Researcher: The target is the bacterial mercuric resistance operon regulatory protein: MPMTIGQVASHAGVNIQTIRYYERRGLVPPPSRMPSGYRQYDRDTVQRLRFIKRAQELGFTLSEIQDLLALRVRHASACGRVAAKTREKITLVDEKIRELQRMKRGLDELVTSCEARRPTGDCPILKALDEGMEYAV

The starting minibinder is: GRARNARIARRIRAALRRLRSRDPRERRSALRELLRIEERFGGNPAKARWILANPGSPDLLRDLVDFLEFIAEELEREAA

The predicted pose of the binder on its target:
Amino acid sequence: MPMTIGQVASHAGVNIQTIRYYERRGLVPPPSRMPSGYRQYDRDTVQRLRFIKRAQELGFTLSEIQDLLALRVRHASACGRVAAKTREKITLVDEKIRELQRMKRGLDELVTSCEARRPTGDCPILKALDEGMEYAV
Amino acid sequence: GRARNARIARRIRAALRRLRSRDPRERRSALRELLRIEERFGGNPAKARWILANPGSPDLLRDLVDFLEFIAEELEREAA
């Protein structure tokens, strides 16, 4: 089921330059060629690209994704290594959740403060946005 | 077109230089610019979240830099 690079890009939701970059990095095997000389790709390439995209959404580096792709093919005693890498990402997600919770509390406090005070030209929400400060309490 | 590709490549190159600035504000401004450009090339918005989160991964930043250097080279080639 041959596909052009443009069709693969469309199906995987990435642009053509990203596919060429992944080929350069060895994350995607080089395509076979048709008798006409054009590159041809298959459904396995689309699934591989989708796998890479999903792994990046979870915070894996391209080096880690290379390792995951190798484990994906060989199943064997890989599960412990995948779990360890995933646990590292869970820790980062937990830290971000705590940061977002602090940000939410800061916004809640600003709204409460604004609602409790008389409307003036001194809006704490607009002041925080003007100063470019992040809510870190 | 060719002029647009050349402009984007110059923006990537300039932002990559600013990423090495001694000024942390300049580095963060450059990073945000690079992430906006990366998004235009079908980048992963989750990557921006991971790179901007503390602690930032130097490996994720390296991945972004490597990708955008590749994109700049491609745009320069297409503009020639």

Modeller: All structures and outcomes here are computed predictions, with no experimental check.

Researcher: What verdict would you give the first trial, D66E/F67Y/F70L in binder helix 4?

Modeller: Very unfavourable; predicted binding falls sharply. The original residues all lie against target Y21, with F67 also reaching T18 and F70 reaching R20 and R24. The variant has no reliable placement. Reshaping this patch may spoil its fit, but no single replacement can be blamed.

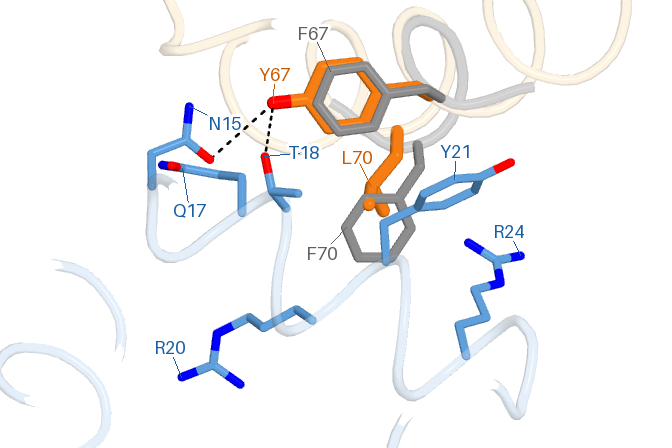
Binder F70L and F67Y near target T18, R20, Y21 and R24, with old side chains gray, new ones orange and target residues blue. Here and below, any dashes link polar atoms that lie close in one sampled model; the discussion ignores those that don't recur across predictions.

Researcher: How does D63Q, in the same helix, change affinity?

Modeller: It probably lowers it. Like aspartate, glutamine rests on target L62 and hydrogen-bonds to its backbone, and it adds contact with T61. However, binder W50 loses its bond to the target's E57 backbone. A short, charged side chain may fit better here.

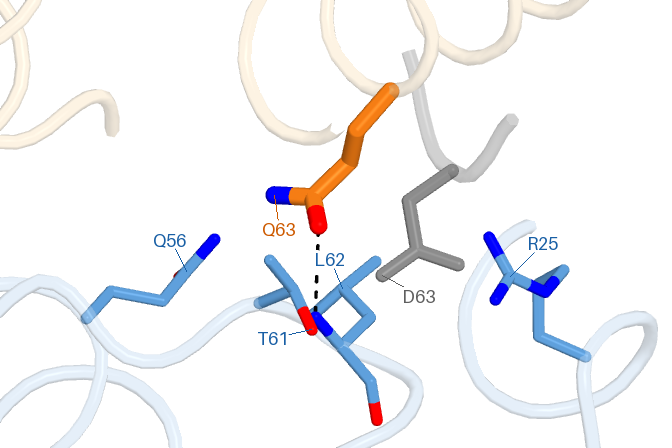
Binder D63Q with target R25, T61 and L62.

Researcher: Could L60I/D63N, also in helix 4, weaken the interaction?

Modeller: Yes, it likely weakens it greatly. Binder L60 and D63 normally meet target T61 and L62, but the variant cannot be placed with confidence. Either the altered branching or the lost charge could be responsible.

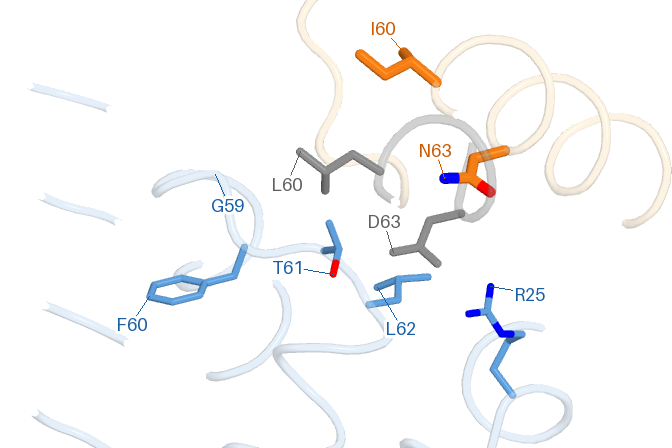
Binder D63N and L60I with target R25, T61 and L62.

Researcher: What consequence does D66Y/I71L have?

Modeller: Essentially none for predicted binding. Leucine takes over isoleucine's contact with target Q17, while tyrosine only grazes Y21, where aspartate sat closely, and R25. Both seem tolerated, but the starting sequence remains the working design, the one each trial builds on and is compared with.

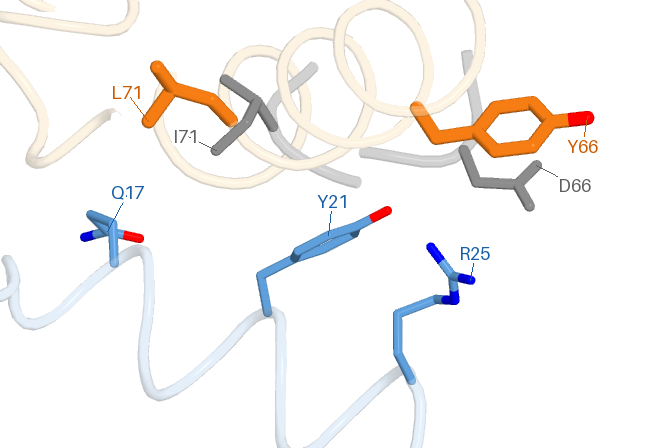
Binder D66Y and I71L with target Q17, Y21 and R25.

Researcher: What is your verdict on A46G/K47Y in helix 3?

Modeller: Favourable; predicted binding goes up, and this becomes the working design. Glycine gives up alanine's contact with target E57, and tyrosine merely brushes Q56, as lysine did. These contacts do not explain the gain.

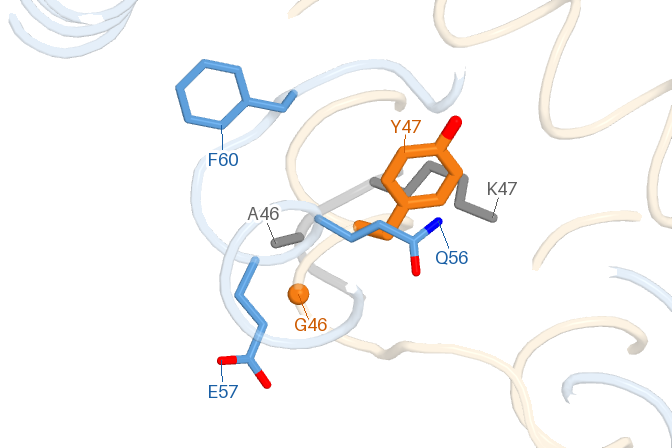
Binder A46G and K47Y with target Q56, E57 and F60.

Researcher: How does L35A/N44V/D59E affect affinity?

Modeller: It probably leaves it unchanged, so none is kept. Binder position 35 has no lasting target contact. In the loop, position 44 shifts its light contact from target K53, Q56 and E57 to N15 and T18. Binder E59 settles onto T61 and Y47 bonds to the F60 backbone, but binder E73 loses its salt bridge with R24. Gains and losses may cancel.

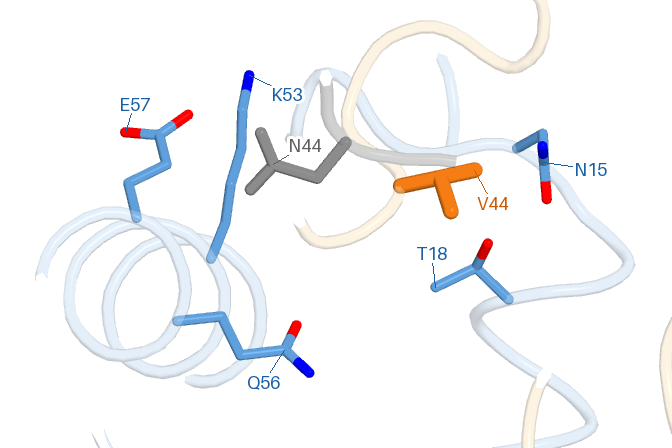
Binder N44V with target N15, T18, K53, Q56 and E57.

Researcher: Could N44L/W50Y weaken the interaction?

Modeller: Unlikely; it should stay similar, and the working design stands. Leucine only skims target N15 and T18. In helix 3, tyrosine keeps tryptophan's contacts with target L58 and G59, but loses V93, K96 and the E57 backbone bond. The binder shifts, and its Y47 bonds to the backbone of target F60 and L62, perhaps compensating.

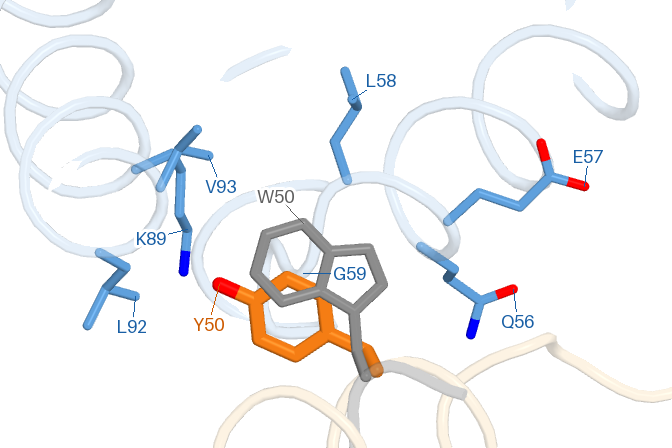
Binder W50Y with target E57, L58, G59 and V93.

Researcher: What follows from D59H/E74D in helix 4?

Modeller: Predicted binding becomes weaker. Position 59 stays at the fringe of target T61, while binder D74 forms a salt bridge with R20, which glutamate hardly reached. The contacts leave the decline unexplained: an added bridge does not guarantee a better design.

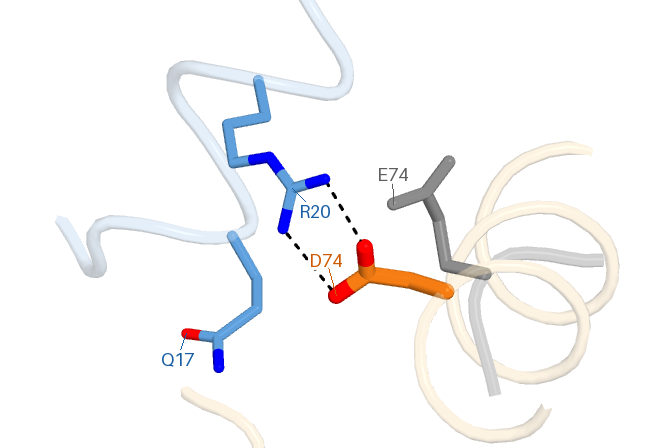
Binder E74D with target Q17 and R20.

Researcher: What verdict would you give N44E/D59M/F70K?

Modeller: Strongly unfavourable; predicted binding drops, and no dependable arrangement emerges. Binder N44 and D59 made only glancing contacts, whereas F70 covered target R20, Y21 and R24. Putting a positive lysine between arginines is a plausible cause, though this trial does not isolate it.

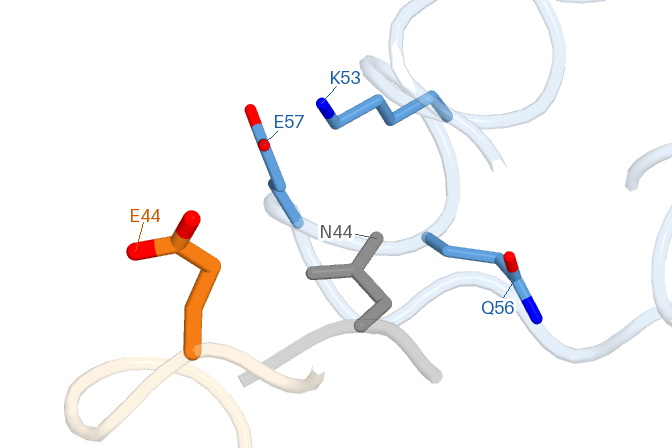
Binder N44E, laid onto the earlier design's pose, with target K53, Q56 and E57.

Researcher: How does N54D/I71N change affinity?

Modeller: It probably lowers it. Aspartate in the binder's loop makes closer contact with target K96, but the polar N71 largely lets go of Q17. Binder D66 also loses its bonds to Y21 and R25, and binder R77 approaches the like-charged R20. Those costs along helix 4 may outweigh the loop's gain.

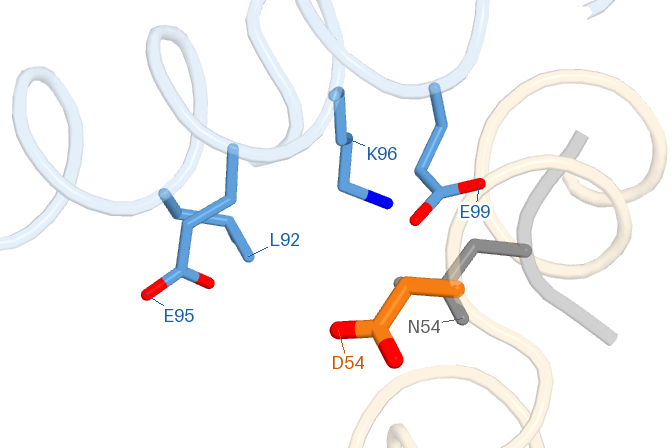
Binder N54D with target L92, E95, K96 and E99.

Researcher: Could L60N/D63R/F67I weaken the interaction?

Modeller: Yes, it likely weakens it severely, leaving no trustworthy placement. In the working design, binder L60 rests on target T61, F67 rests on Y21, and D63 pairs with R25. Arginine could turn that attraction into repulsion, although the hydrophobic contacts are altered at the same time.

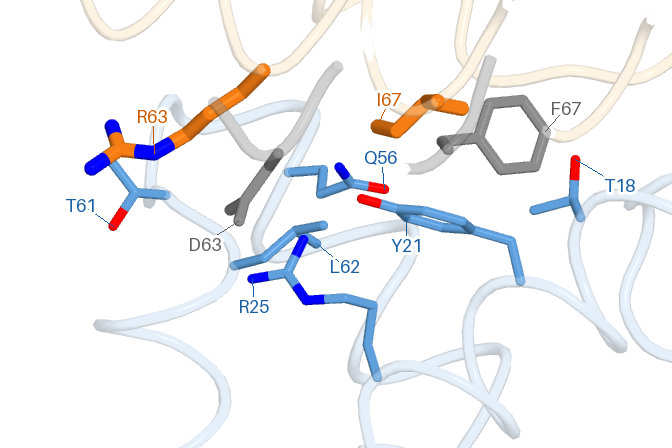
Binder D63R and F67I with target T18, Y21, R25 and L62.

Researcher: What consequence does G42N, at the end of helix 2, have?

Modeller: Predicted binding becomes stronger, and N42 joins the working design. Glycine offered a backbone hydrogen bond to target T18. Asparagine bonds instead to Y22 and Q56, and its amide, both donor and acceptor, seems well suited to linking them. Binder E78 also gains bonds to Q17 and R20, while E73 loses its bridge to R24.

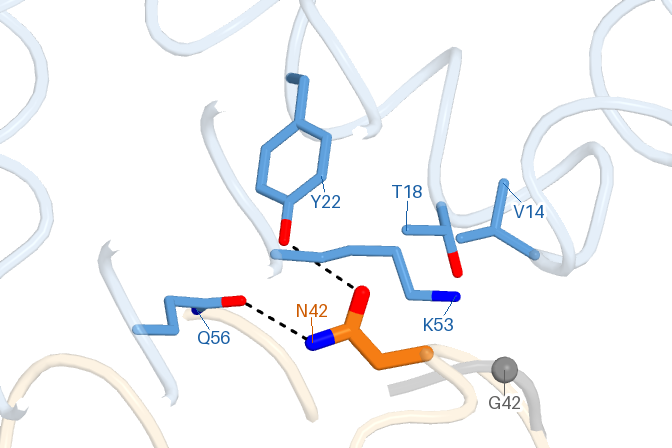
Binder G42N, with the old binder laid onto the new pose, beside target T18, Y22 and Q56.

Researcher: What is your verdict on F41Y/F67D/L75I?

Modeller: Very unfavourable; predicted binding falls steeply, and the binder's position becomes uncertain. Its F41 lay against target N15, F67 covered T18 and Y21, and L75 just reached Q17. Exchanging the ring at 67 for a charge looks costly, but the other replacements may contribute.

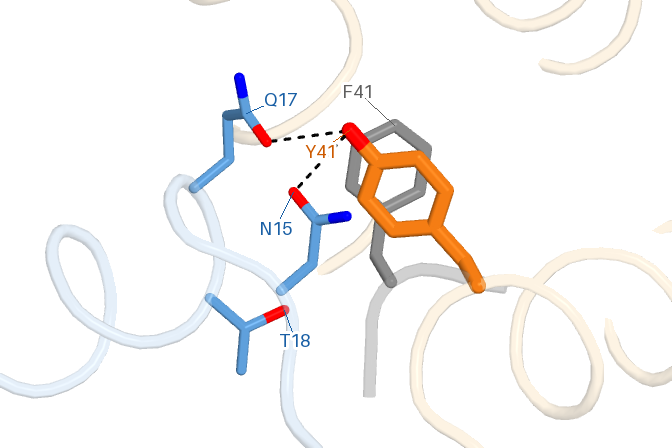
Binder F41Y with target N15, Q17 and T18.

Researcher: How does R40H/F41L/D66H affect affinity?

Modeller: It probably lowers it. In helix 2, H40 loses arginine's faint contact with target N15, while L41 holds N15 but drops the backbone bond to T18. Histidine at 66 gives up aspartate's hydrogen bond to Y21 and salt bridges with R24 and R25. Binder N42 also turns from Y22 and Q56 toward N15 and T18. The lost polar pairings may account for the decline.

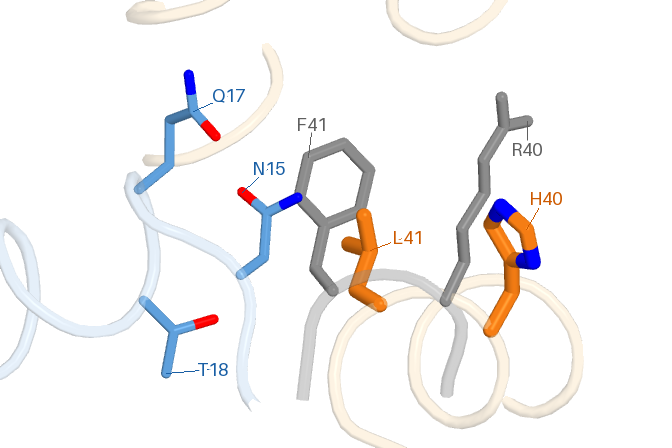
Binder F41L and R40H with target N15, Q17 and T18.

Researcher: Could F70I alone weaken the interaction?

Modeller: Yes, it likely does. Isoleucine keeps target Y21 and R24 but no longer reaches R20, and the return of binder E73's bridge to R24 does not make up for it. A broad, flat ring seems to span this surface better than a branched side chain.

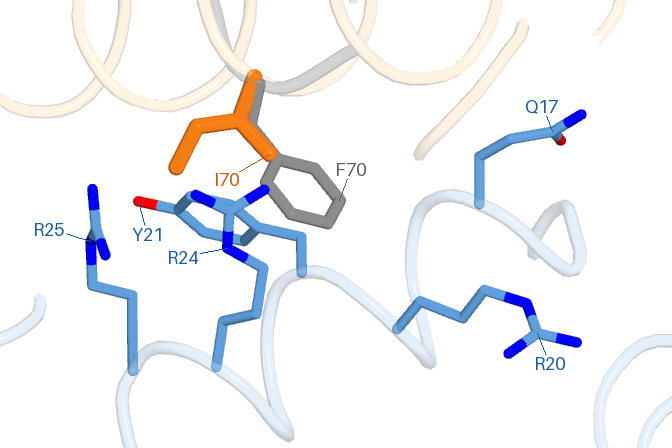
Binder F70I with target R20, Y21 and R24.

Researcher: What follows from A14R/N44S/G56D?

Modeller: Predicted binding is unchanged, and none is carried forward. Binder positions 14 and 56 make no steady target contact before or after. Serine loses asparagine's bond to the target's K53 backbone and its close contact with E57, so these appear dispensable.

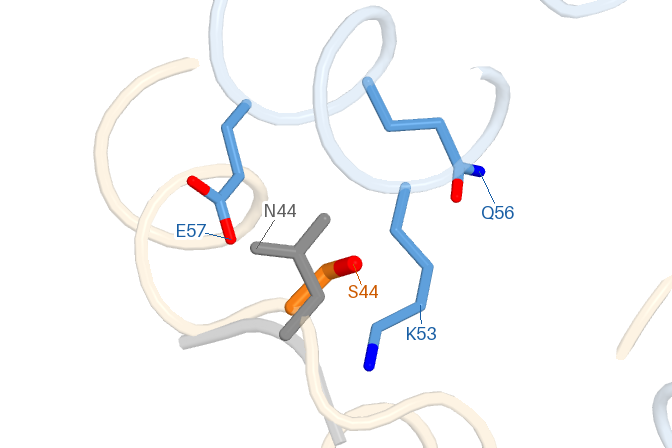
Binder N44S with target K53, Q56 and E57.

Researcher: What verdict would you give F70L/E74M/E78D in helix 4?

Modeller: Strongly unfavourable; predicted binding goes far down. Leucine, like isoleucine, misses target R20. Methionine lies against Q17 and R20 but cannot keep glutamate's salt bridge, and the shorter D78 loses its bonds to both. Binder N42 also leaves Y22 and Q56. Loosening the hold on R20 from several sides probably adds up.

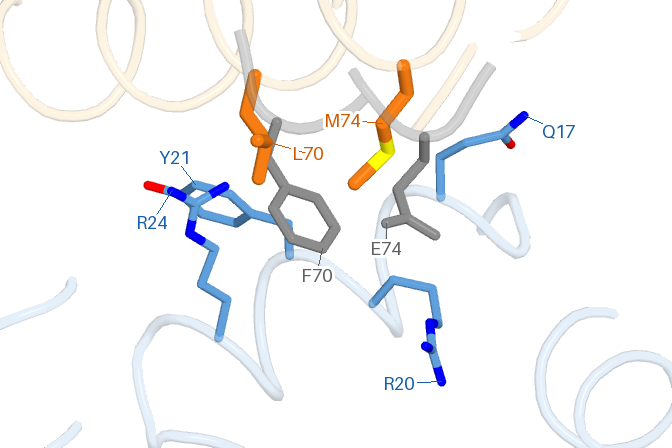
Binder F70L and E74M with target Q17, R20, Y21 and R24.

Researcher: How does S21R/L35A/N44V change affinity?

Modeller: It probably raises it, and all are kept. Binder positions 21 and 35 stay clear of the target. Valine trades asparagine's backbone bond for packing against target K53 and E57, plausibly along their nonpolar stretches. Binder Y47 now lies against F60 and T61 and bonds to the F60 backbone. L35A/N44V was neutral alongside D59E, before N42 arrived, so any benefit may depend on context.

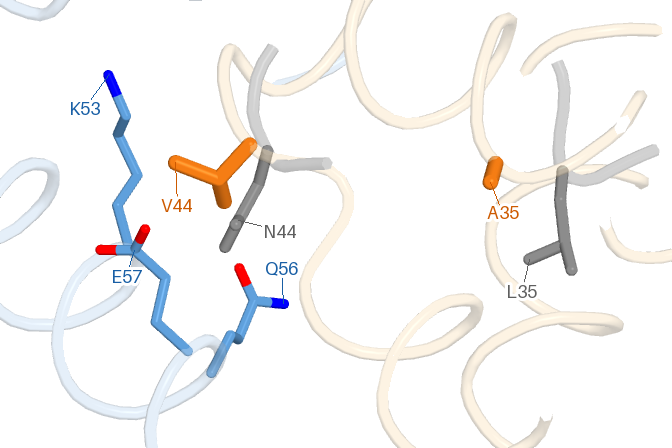
Binder N44V and L35A with target K53, Q56 and E57.

Researcher: Could V44W/E78H weaken the interaction?

Modeller: Yes, it likely weakens it greatly. Tryptophan hydrogen-bonds to target E57 and meets Q56, but leaves K53. Its bulk may displace binder N42, which loses Y22 and Q56. Histidine also gives up glutamate's bonds to Q17 and R20, so either replacement could be at fault.

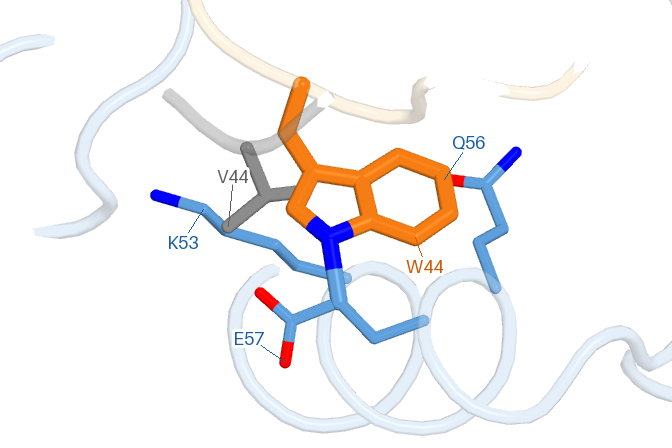
Binder V44W with target K53, Q56 and E57.

Researcher: Which design comes out best overall?

Modeller: The one carrying S21R/L35A/G42N/N44V/A46G/K47Y, with a confidently modelled interface and far better predicted binding than the start: GRARNARIARRIRAALRRLRRRDPRERRSALRELARIEERFNGVPGYARWILANPGSPDLLRDLVDFLEFIAEELEREAA

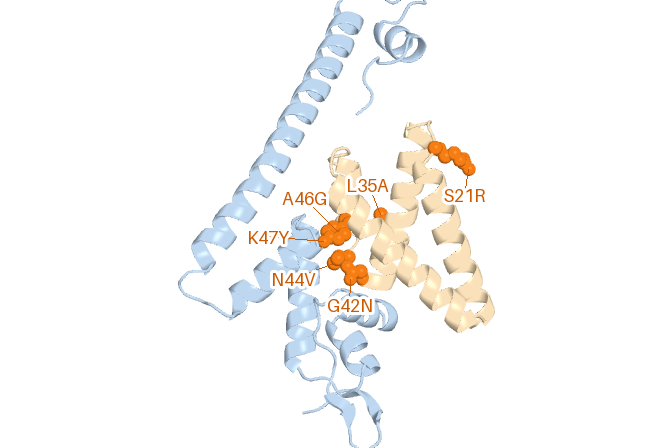
The final complex, with the target pale blue, the binder pale orange and side chains that differ from the start as orange spheres.

Researcher: What does this target want from a binder?

Modeller: The predictions favor a helix 4 that combines aromatic rings with acidic side chains. Binder F67 and F70 cover target Y21 and its neighbours, D63 and D66 pair with R25, and E74 and E78 pair with R20. Single replacements support F70 and D63 most directly, while position 66 also tolerates tyrosine. Hydrophobic residues at 60 and 71 meet target T61 and Q17.

Elsewhere, they favor binder F41 against target N15, N42 linking Y22 and Q56, and a compact residue such as valine at 44. Aromatic side chains at binder 47 and 50 lie along target Q56 to L62 and bond to its backbone.

They argue against removing the ring at binder 70, removing the charge at 63 or breaking the bridges to target R20. Changes at 67, bulk at 44 and positive charges facing the target's arginines also look risky, though that evidence comes only from combined replacements.